Interviewer: What surface does this nanobody cover on its target, the nucleotidyltransferase domain protein from Acididesulfobacillus acetoxydans?

The target sequence is: MLAFEAEIADITRQIGERFNPEQVYLFGSCAKGWAHSRSDIDLCIIMPTRDKRVLVRDMLLELNYERDVDIVVYTPEEWSKHSQDPSTFANVIRRTGVKLRG

The starting binder is: QVQLQESGGGLVQAGGSLRLSCAASGRTPSLFSMGWFRQAPGKEREFVAAVYLKYGIPYYADSVKGRFTISRDNAKNTVFLQMNSLKPEDTAVYYCAGGENHLSPTDESYIEYWGKGTQVTVSS

Predicted starting complex, target first:
């Protein structure tokens, strides 16, 4: 059972509706069941973008959320390249995260 | 924008230990990873260890696994490299490395910030 399941489902719905990403993963303490009351929701978004910083800023400004949310973005090309390489953060997310969408 | 400063290098006998420190200053909240590379005379710079700062996930080169431990103190924007069971082949200049990207801290081409280096010499 995911920590903060209703909050996670709601923000994932908003991300799908407003940004239509190819994939979304939950990772970090919420995905591992280690979450406590001050834990962030850590999300990995896979979608095309020319500027990951702008995309993350737009998401954080447009989405409605109460709990702190941290967002990491990979383009589909970056995800394909790095998620299979055990020396990368993308691989950790692929192995230990929870796919929420895509 | 980010400055990295190493400390803790020196001369040690084979089998001994050293602890390196790297303090980050400047726009440090933008750093995603920090780590260590080393360069011995006449050799290419090689990856040693790295850690993803928020998540604490470490990576090590095969040549140092089991002997070196990377750790972090995020409150001080500092990473440490505990080097145990040192060998003469560990002799090198050790460089602190940092990156704002989340791609790969083990690949030198993704490193965005470098320290000036600290000498480690392991005598036999």
């Amino acid at each position: 059972m995911l920590a903060f399941e209703a909050e996670i489902a709601d923000i994932t719905r908003q991300i799908g509706e407003r940004f239509n990403p190819e994939q979304v993963y939950l990772f970090g303490s919420c995905a591992k069941g280690w979450a406590h009351s001050r834990s962030d929701i850590d999300l990995c978004i896979i979608m095309p973008t020319r500027d990951k910083r702008v995309l993350v800023r737009d998401m954080l400004l447009e989405l409605n959320y109460e709990r702190d949310v941290d967002i990491v973005v990979y383009t589909p090309e970056e995800w394909s390249k790095h998620s299979q390489d055990p020396s990368t953060f993308a691989n950790v997310i692929r192995r230990t995260g929870v796919k929420l969408r895509g | 924008q980010v400055q990295l400063q190493e400390s803790g290098g020196g001369l040690v006998q084979a089998g001994g230990s050293l602890r390196l420190s790297c303090a980050a200053s400047g726009r440090t909240p933008s750093l995603f990873s920090m780590g260590w590379f080393r360069q011995a005379p006449g050799k290419e710079r090689e990856f040693v260890a790295a850690v993803y700062l928020k998540y604490g996930i470490p990576y090590y080169a095969d040549s140092v696994k089991g002997r070196f431990t990377i750790s972090r103190d995020n409150a001080k924007n500092t990473v440490f490299l505990q080097m145990n069971s040192l060998k003469p082949e560990d002799t090198a200049v050790y460089y602190c490395a940092g990156g704002e990207n989340h791609l790969s801290p083990t690949d030198e081409s993704y490193i965005e910030y470098w320290g000036k280096g600290t000498q480690v010499t392991v005598s036999s």

Designer: It spans strands, helices and loops, including an acidic cluster at target D40, D42 and D70 and hydrophobic surface around V72, Y74 and F89. Numbering is sequential along each chain, without an antibody scheme. Every structure and outcome here is computed, not measured.

Interviewer: Give a verdict on H102F, in CDR3: tighter, looser or the same?

Designer: Looser, by prediction. Binder H102 rests against target V72 and Y74, hydrogen bonds to the V73 backbone, and bonds to Y74 through its own backbone. Phenylalanine lacks histidine's polar atoms, but the variant has no reliable pose to show whether that matters.

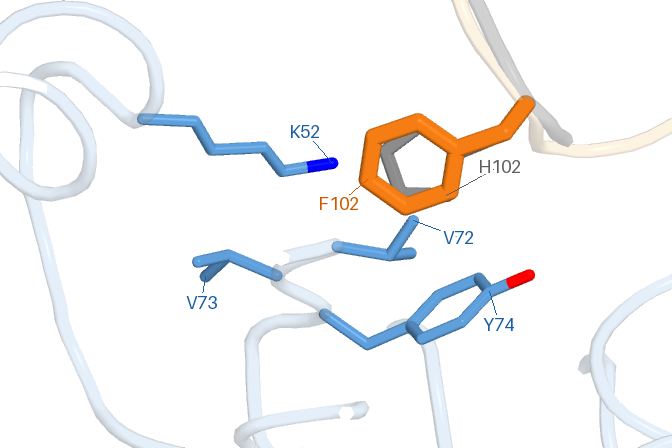
H102F near target V72, V73 and Y74, with the old side chain gray, the new one orange and target residues blue. The close-ups each come from a single predicted structure, whose polar contacts are dashed; the text goes by what most predictions agree on, which may be fewer bonds.

Interviewer: Is Y59Q, in CDR2, worse than the running best?

Designer: No, they're predicted to be comparable, so the starting design stays. Glutamine still touches target S87 but loses tyrosine's hydrogen bond to the T88 backbone, which suggests that bond is dispensable.

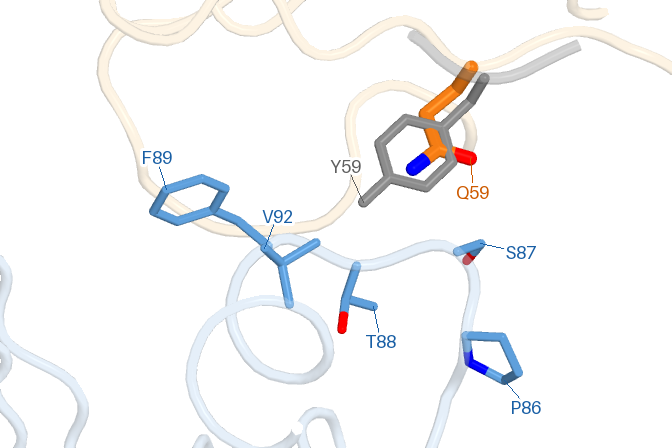
Y59Q beside target S87 and T88.

Interviewer: Is Y52L with Y55F, both in CDR2, going to bind worse?

Designer: Yes, worse is the prediction. Both tyrosines lie against target F89; binder Y52 hydrogen bonds to its backbone, and Y55 to target D42. The variant cannot be placed confidently, and neither edit can be blamed alone.

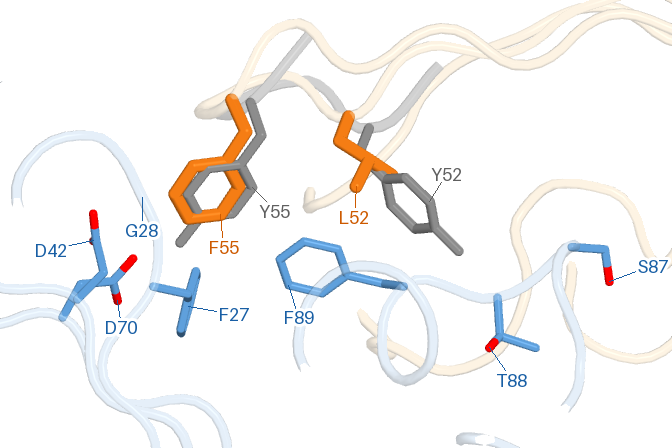
Y52L and Y55F near target F27, D42 and F89.

Interviewer: Would you keep L103I, in CDR3, or drop it?

Designer: Keep it; predicted binding improves, making this the running best. Leucine touches target Y74, E78 and H82. Isoleucine gives up E78 and gains a hydrogen bond between its backbone and that of target F89. Branching nearer the main chain may favor that loop shape.

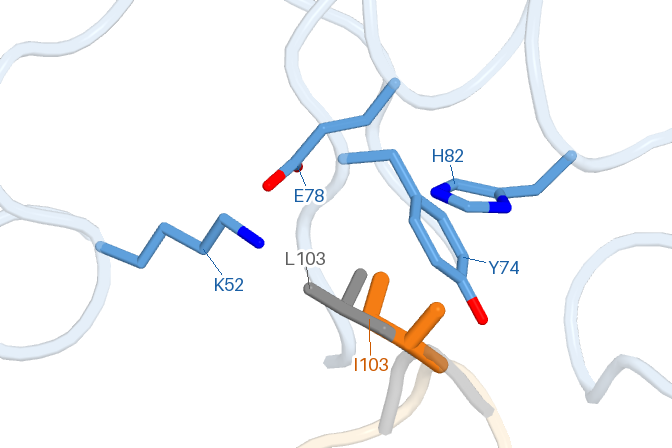
L103I near target Y74, E78 and H82.

Interviewer: Is H102S with P105A, both in CDR3, worth pursuing?

Designer: Yes, it's predicted to bind better, and both edits carry forward. Serine keeps the backbone bond to target Y74 while shedding histidine's packing. Proline only grazes target S87, and alanine makes no lasting contact. CDR3 may settle more easily, though this step cannot separate the edits.

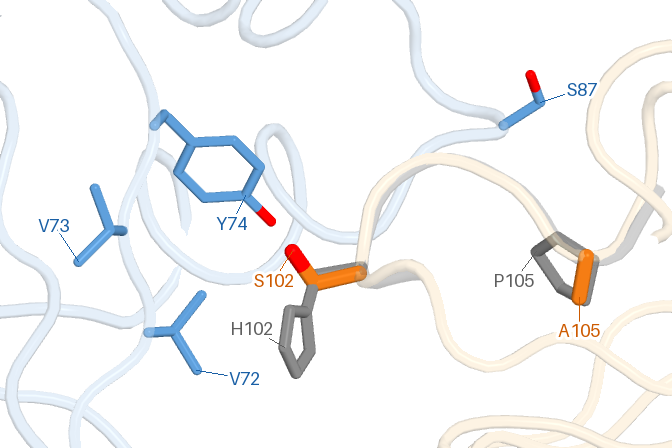
H102S and P105A near target V72, Y74 and S87.

Interviewer: If Y55F goes in alone, is the complex more or less stable?

Designer: Far less stable, as modelled. In the running best, binder Y55 lies against target F27 and F89. Phenylalanine keeps both and adds D42, so the contacts don't explain the drop. Possibly the hydroxyl suits the acidic surroundings even without a steady hydrogen bond.

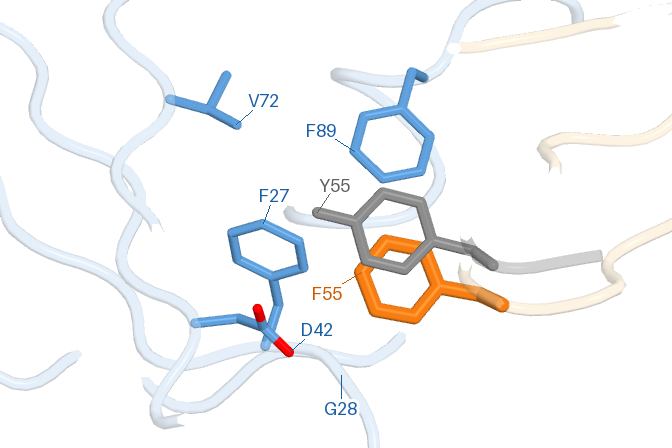
Y55F among target F27, D42 and F89.

Interviewer: What's the verdict on I103F?

Designer: Looser predicted binding. The ring keeps isoleucine's contacts with target H82 and F89 and adds Y74 and E78. However, salt bridges from binder K54 to target D42 and binder E100 to target R53 disappear. The extra bulk may shift the binder.

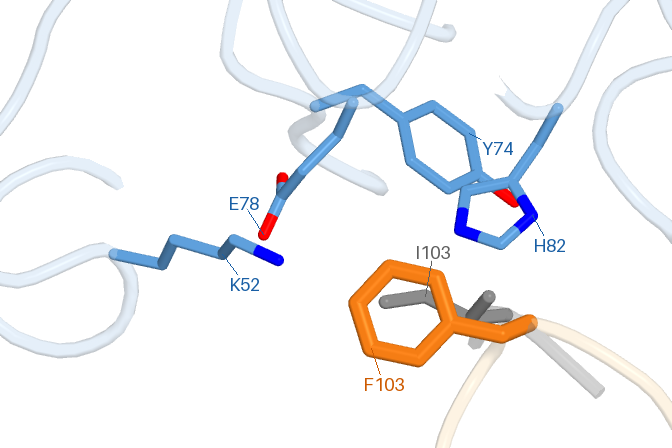
I103F beside target Y74, E78 and H82.

Interviewer: Is E100W, in CDR3, worse than the running best?

Designer: Yes, it's computed to be worse. Glutamate forms a salt bridge with target R53, whereas tryptophan only leans against it. A bulky neutral ring seems a poorer partner for that positive charge.

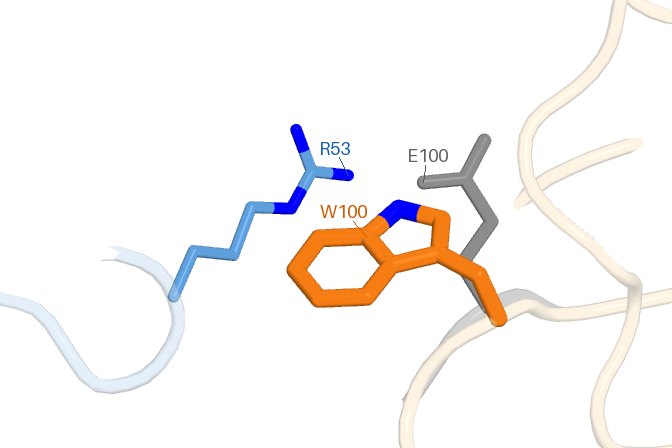
E100W beside target R53.

Interviewer: Is S102F going to bind worse?

Designer: Yes, far worse in the prediction. Serine contacts target Y74 through its backbone, and the phenylalanine variant finds no dependable pose. Crowding against that strand is plausible, but only an inference.

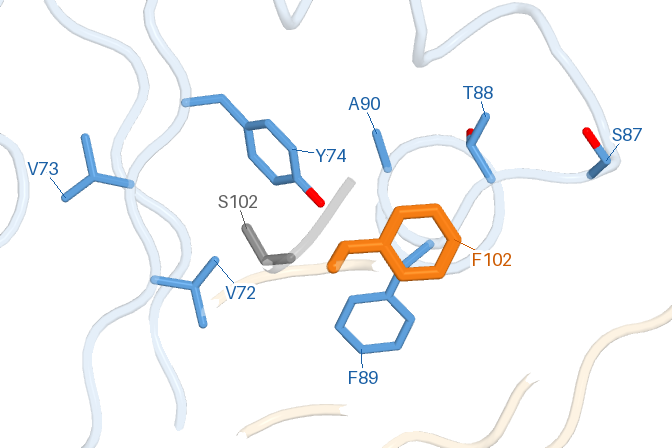
S102F near target V72, Y74 and F89.

Interviewer: Would you keep S102Y or drop it?

Designer: Drop it; predicted binding suffers greatly. Tyrosine keeps the backbone bond, spreads over target V72, V73 and Y74, and bonds to the V73 backbone. Meanwhile, binder E100 loses its salt bridge and binder Y110 its hydrogen bond to target H82. Accommodating the ring may disturb the rest of CDR3.

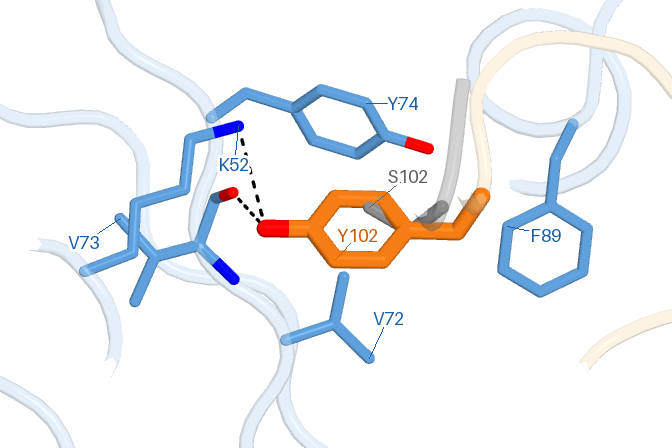
S102Y beside target V72, V73 and Y74.

Interviewer: Is Y52R worth pursuing?

Designer: No, it's predicted to bind far worse. Binder Y52 rests on target F89, and the arginine variant has no trustworthy pose. A flexible, charged side chain probably suits that hydrophobic spot poorly.

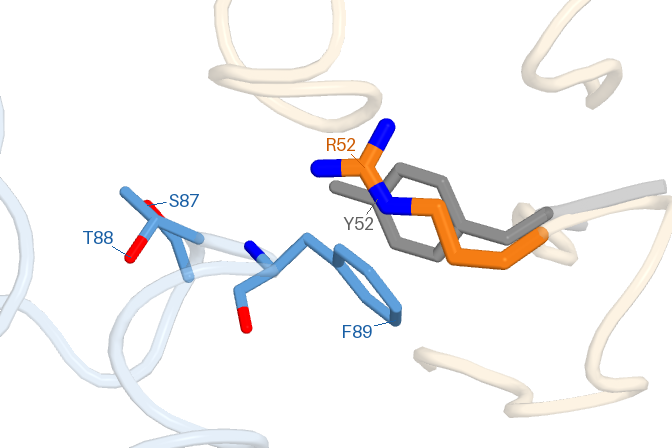
Y52R near target S87, T88 and F89.

Interviewer: If S102H and I103L go in together, is the complex more or less stable?

Designer: About equally stable by prediction, so the running best stays. Histidine regains its bond to the target V73 backbone, while leucine recovers target Y74 and E78 but loses the F89 bond. This variant differs from the start only by P105A, which suggests that edit helps.

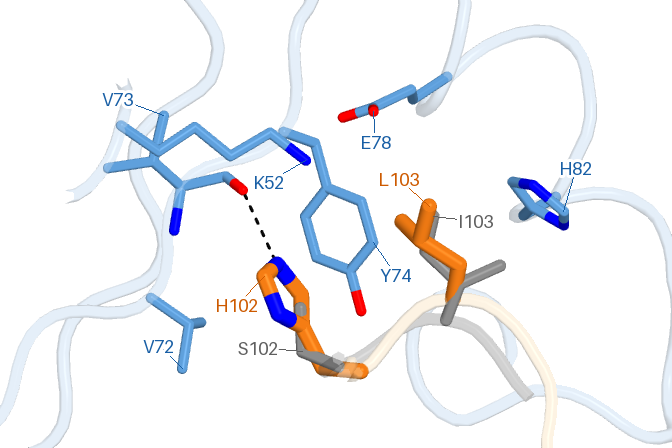
S102H and I103L near target V73, Y74 and H82.

Interviewer: Give a verdict on S104T with T106I, in CDR3.

Designer: Much looser, by prediction. Both original residues merely brush target S87, and the variant cannot be placed reliably. Such light contacts don't explain the loss or single out either edit.

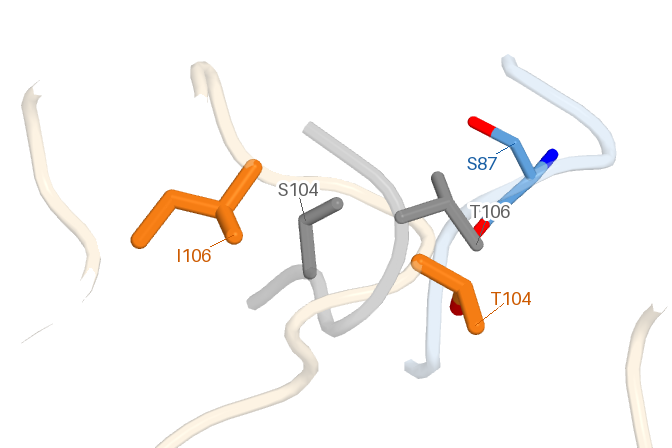
S104T and T106I near target S87, with the variant laid onto the earlier design's pose.

Interviewer: Is Y52F worse than the running best?

Designer: No, it's predicted to be far better, and it carries forward. Without the hydroxyl, the ring keeps target F89 and adds T88. Binder F32 reaches target V72, and binder Y55 regains its hydrogen bond to target D42, although binder E100 loses its salt bridge. A nonpolar ring may seat CDR2 better.

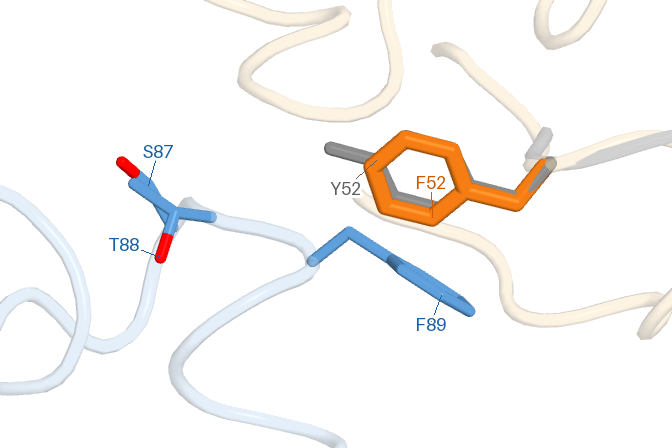
Y52F beside target S87, T88 and F89.

Interviewer: Is Y55F with Y110V going to bind worse?

Designer: Yes, far worse, as computed. Binder F55 gains target V92 but loses the packing and hydrogen bond with D42. In CDR3, valine gives up tyrosine's packing and hydrogen bond with target H82. Either loss could matter.

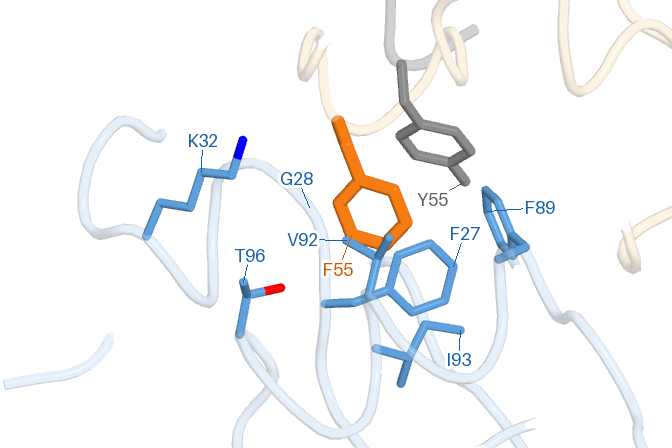
Y55F near target F27, F89 and V92.

Interviewer: Would you keep F52Q with S102N?

Designer: Drop it; predicted binding suffers badly. Glutamine retains target F89 but loses T88. Asparagine adds hydrogen bonds to target K52 and the V73 backbone, while binder I103 loses its bond to target F89. The new polar contacts apparently don't compensate.

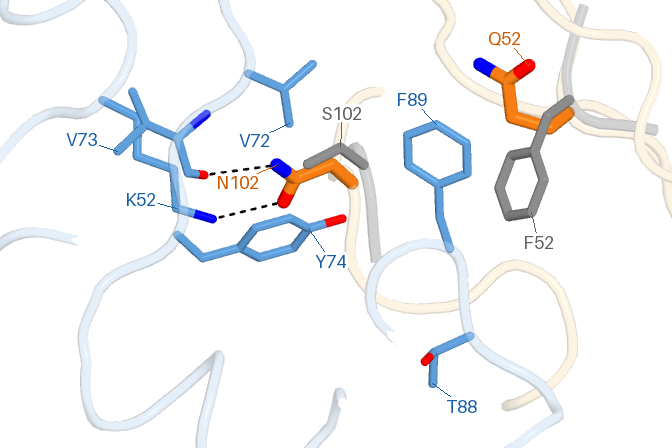
F52Q and S102N near target K52, Y74 and F89.

Interviewer: Is F32Y, in CDR1, worth pursuing?

Designer: No, it's expected to bind far worse. Phenylalanine nestles against target V72 and F89, whereas tyrosine only skims V72. Binder K54 and Y55 also lose their bonds to target D42. The hydroxyl probably fits poorly in this hydrophobic patch.

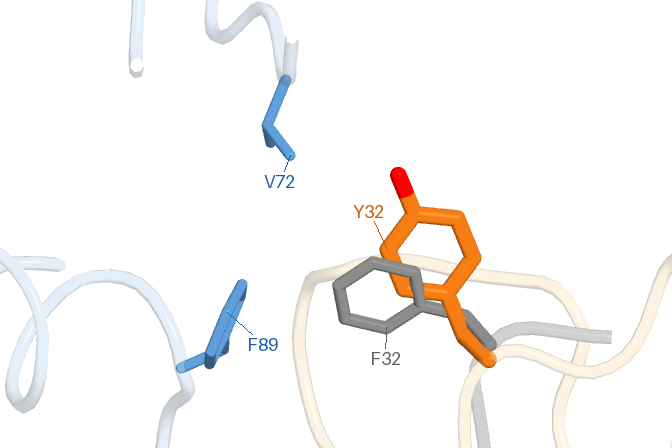
F32Y beside target V72 and F89.

Interviewer: With F52Y and S102N, is the complex more or less stable?

Designer: Far less stable in the model. Tyrosine trades packing against target T88 for a bond to the S87 backbone, and asparagine again bonds to target K52 and V73. Binder K54 and Y55 lose their bonds to target D42. Undoing Y52F plausibly contributes, but asparagine's share is unknown.

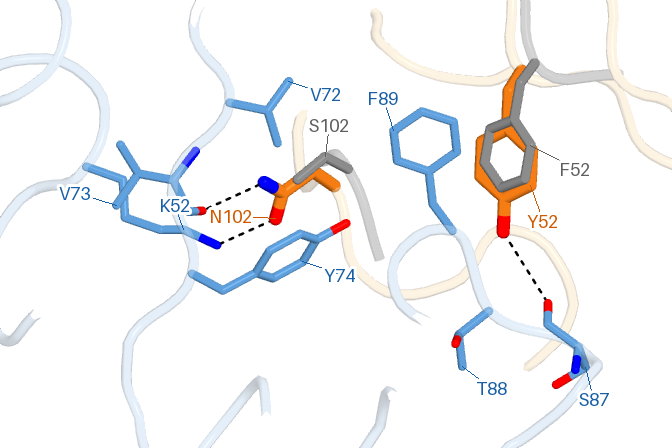
F52Y and S102N near target K52, V73, S87 and F89.

Interviewer: Which design is best overall?

Designer: The one carrying Y52F, H102S, L103I and P105A, which has a confidently modelled interface and is predicted to bind far better than the start.

Its sequence is: QVQLQESGGGLVQAGGSLRLSCAASGRTPSLFSMGWFRQAPGKEREFVAAVFLKYGIPYYADSVKGRFTISRDNAKNTVFLQMNSLKPEDTAVYYCAGGENSISATDESYIEYWGKGTQVTVSS

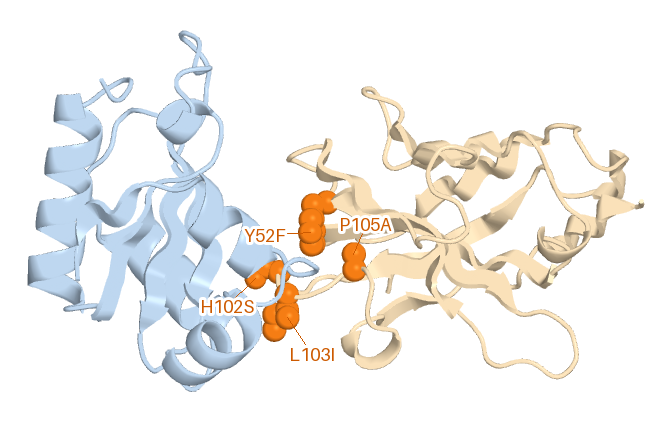
The final complex, with the target pale blue, the binder pale orange and side chains that differ from the start as orange spheres.

Interviewer: What does this target want from a binder?

Designer: The predictions favor phenylalanines at binder positions 32 and 52 around target F89, with binder K54 facing the acidic cluster and Y55 offering its hydroxyl to target D42. In CDR3, they favor alanine at 105, with binder Y110 retained. A small serine at 102 beside target Y74 pairs well with isoleucine at 103 against target H82, though histidine with leucine does about as well.

They disfavor phenylalanine or tyrosine at 102, phenylalanine at 55 or 103, tryptophan at 100, arginine at 52, and a hydroxyl on the ring at 32 or 52. Extra local contacts often accompany losses elsewhere, so each edit needs judging across the whole interface.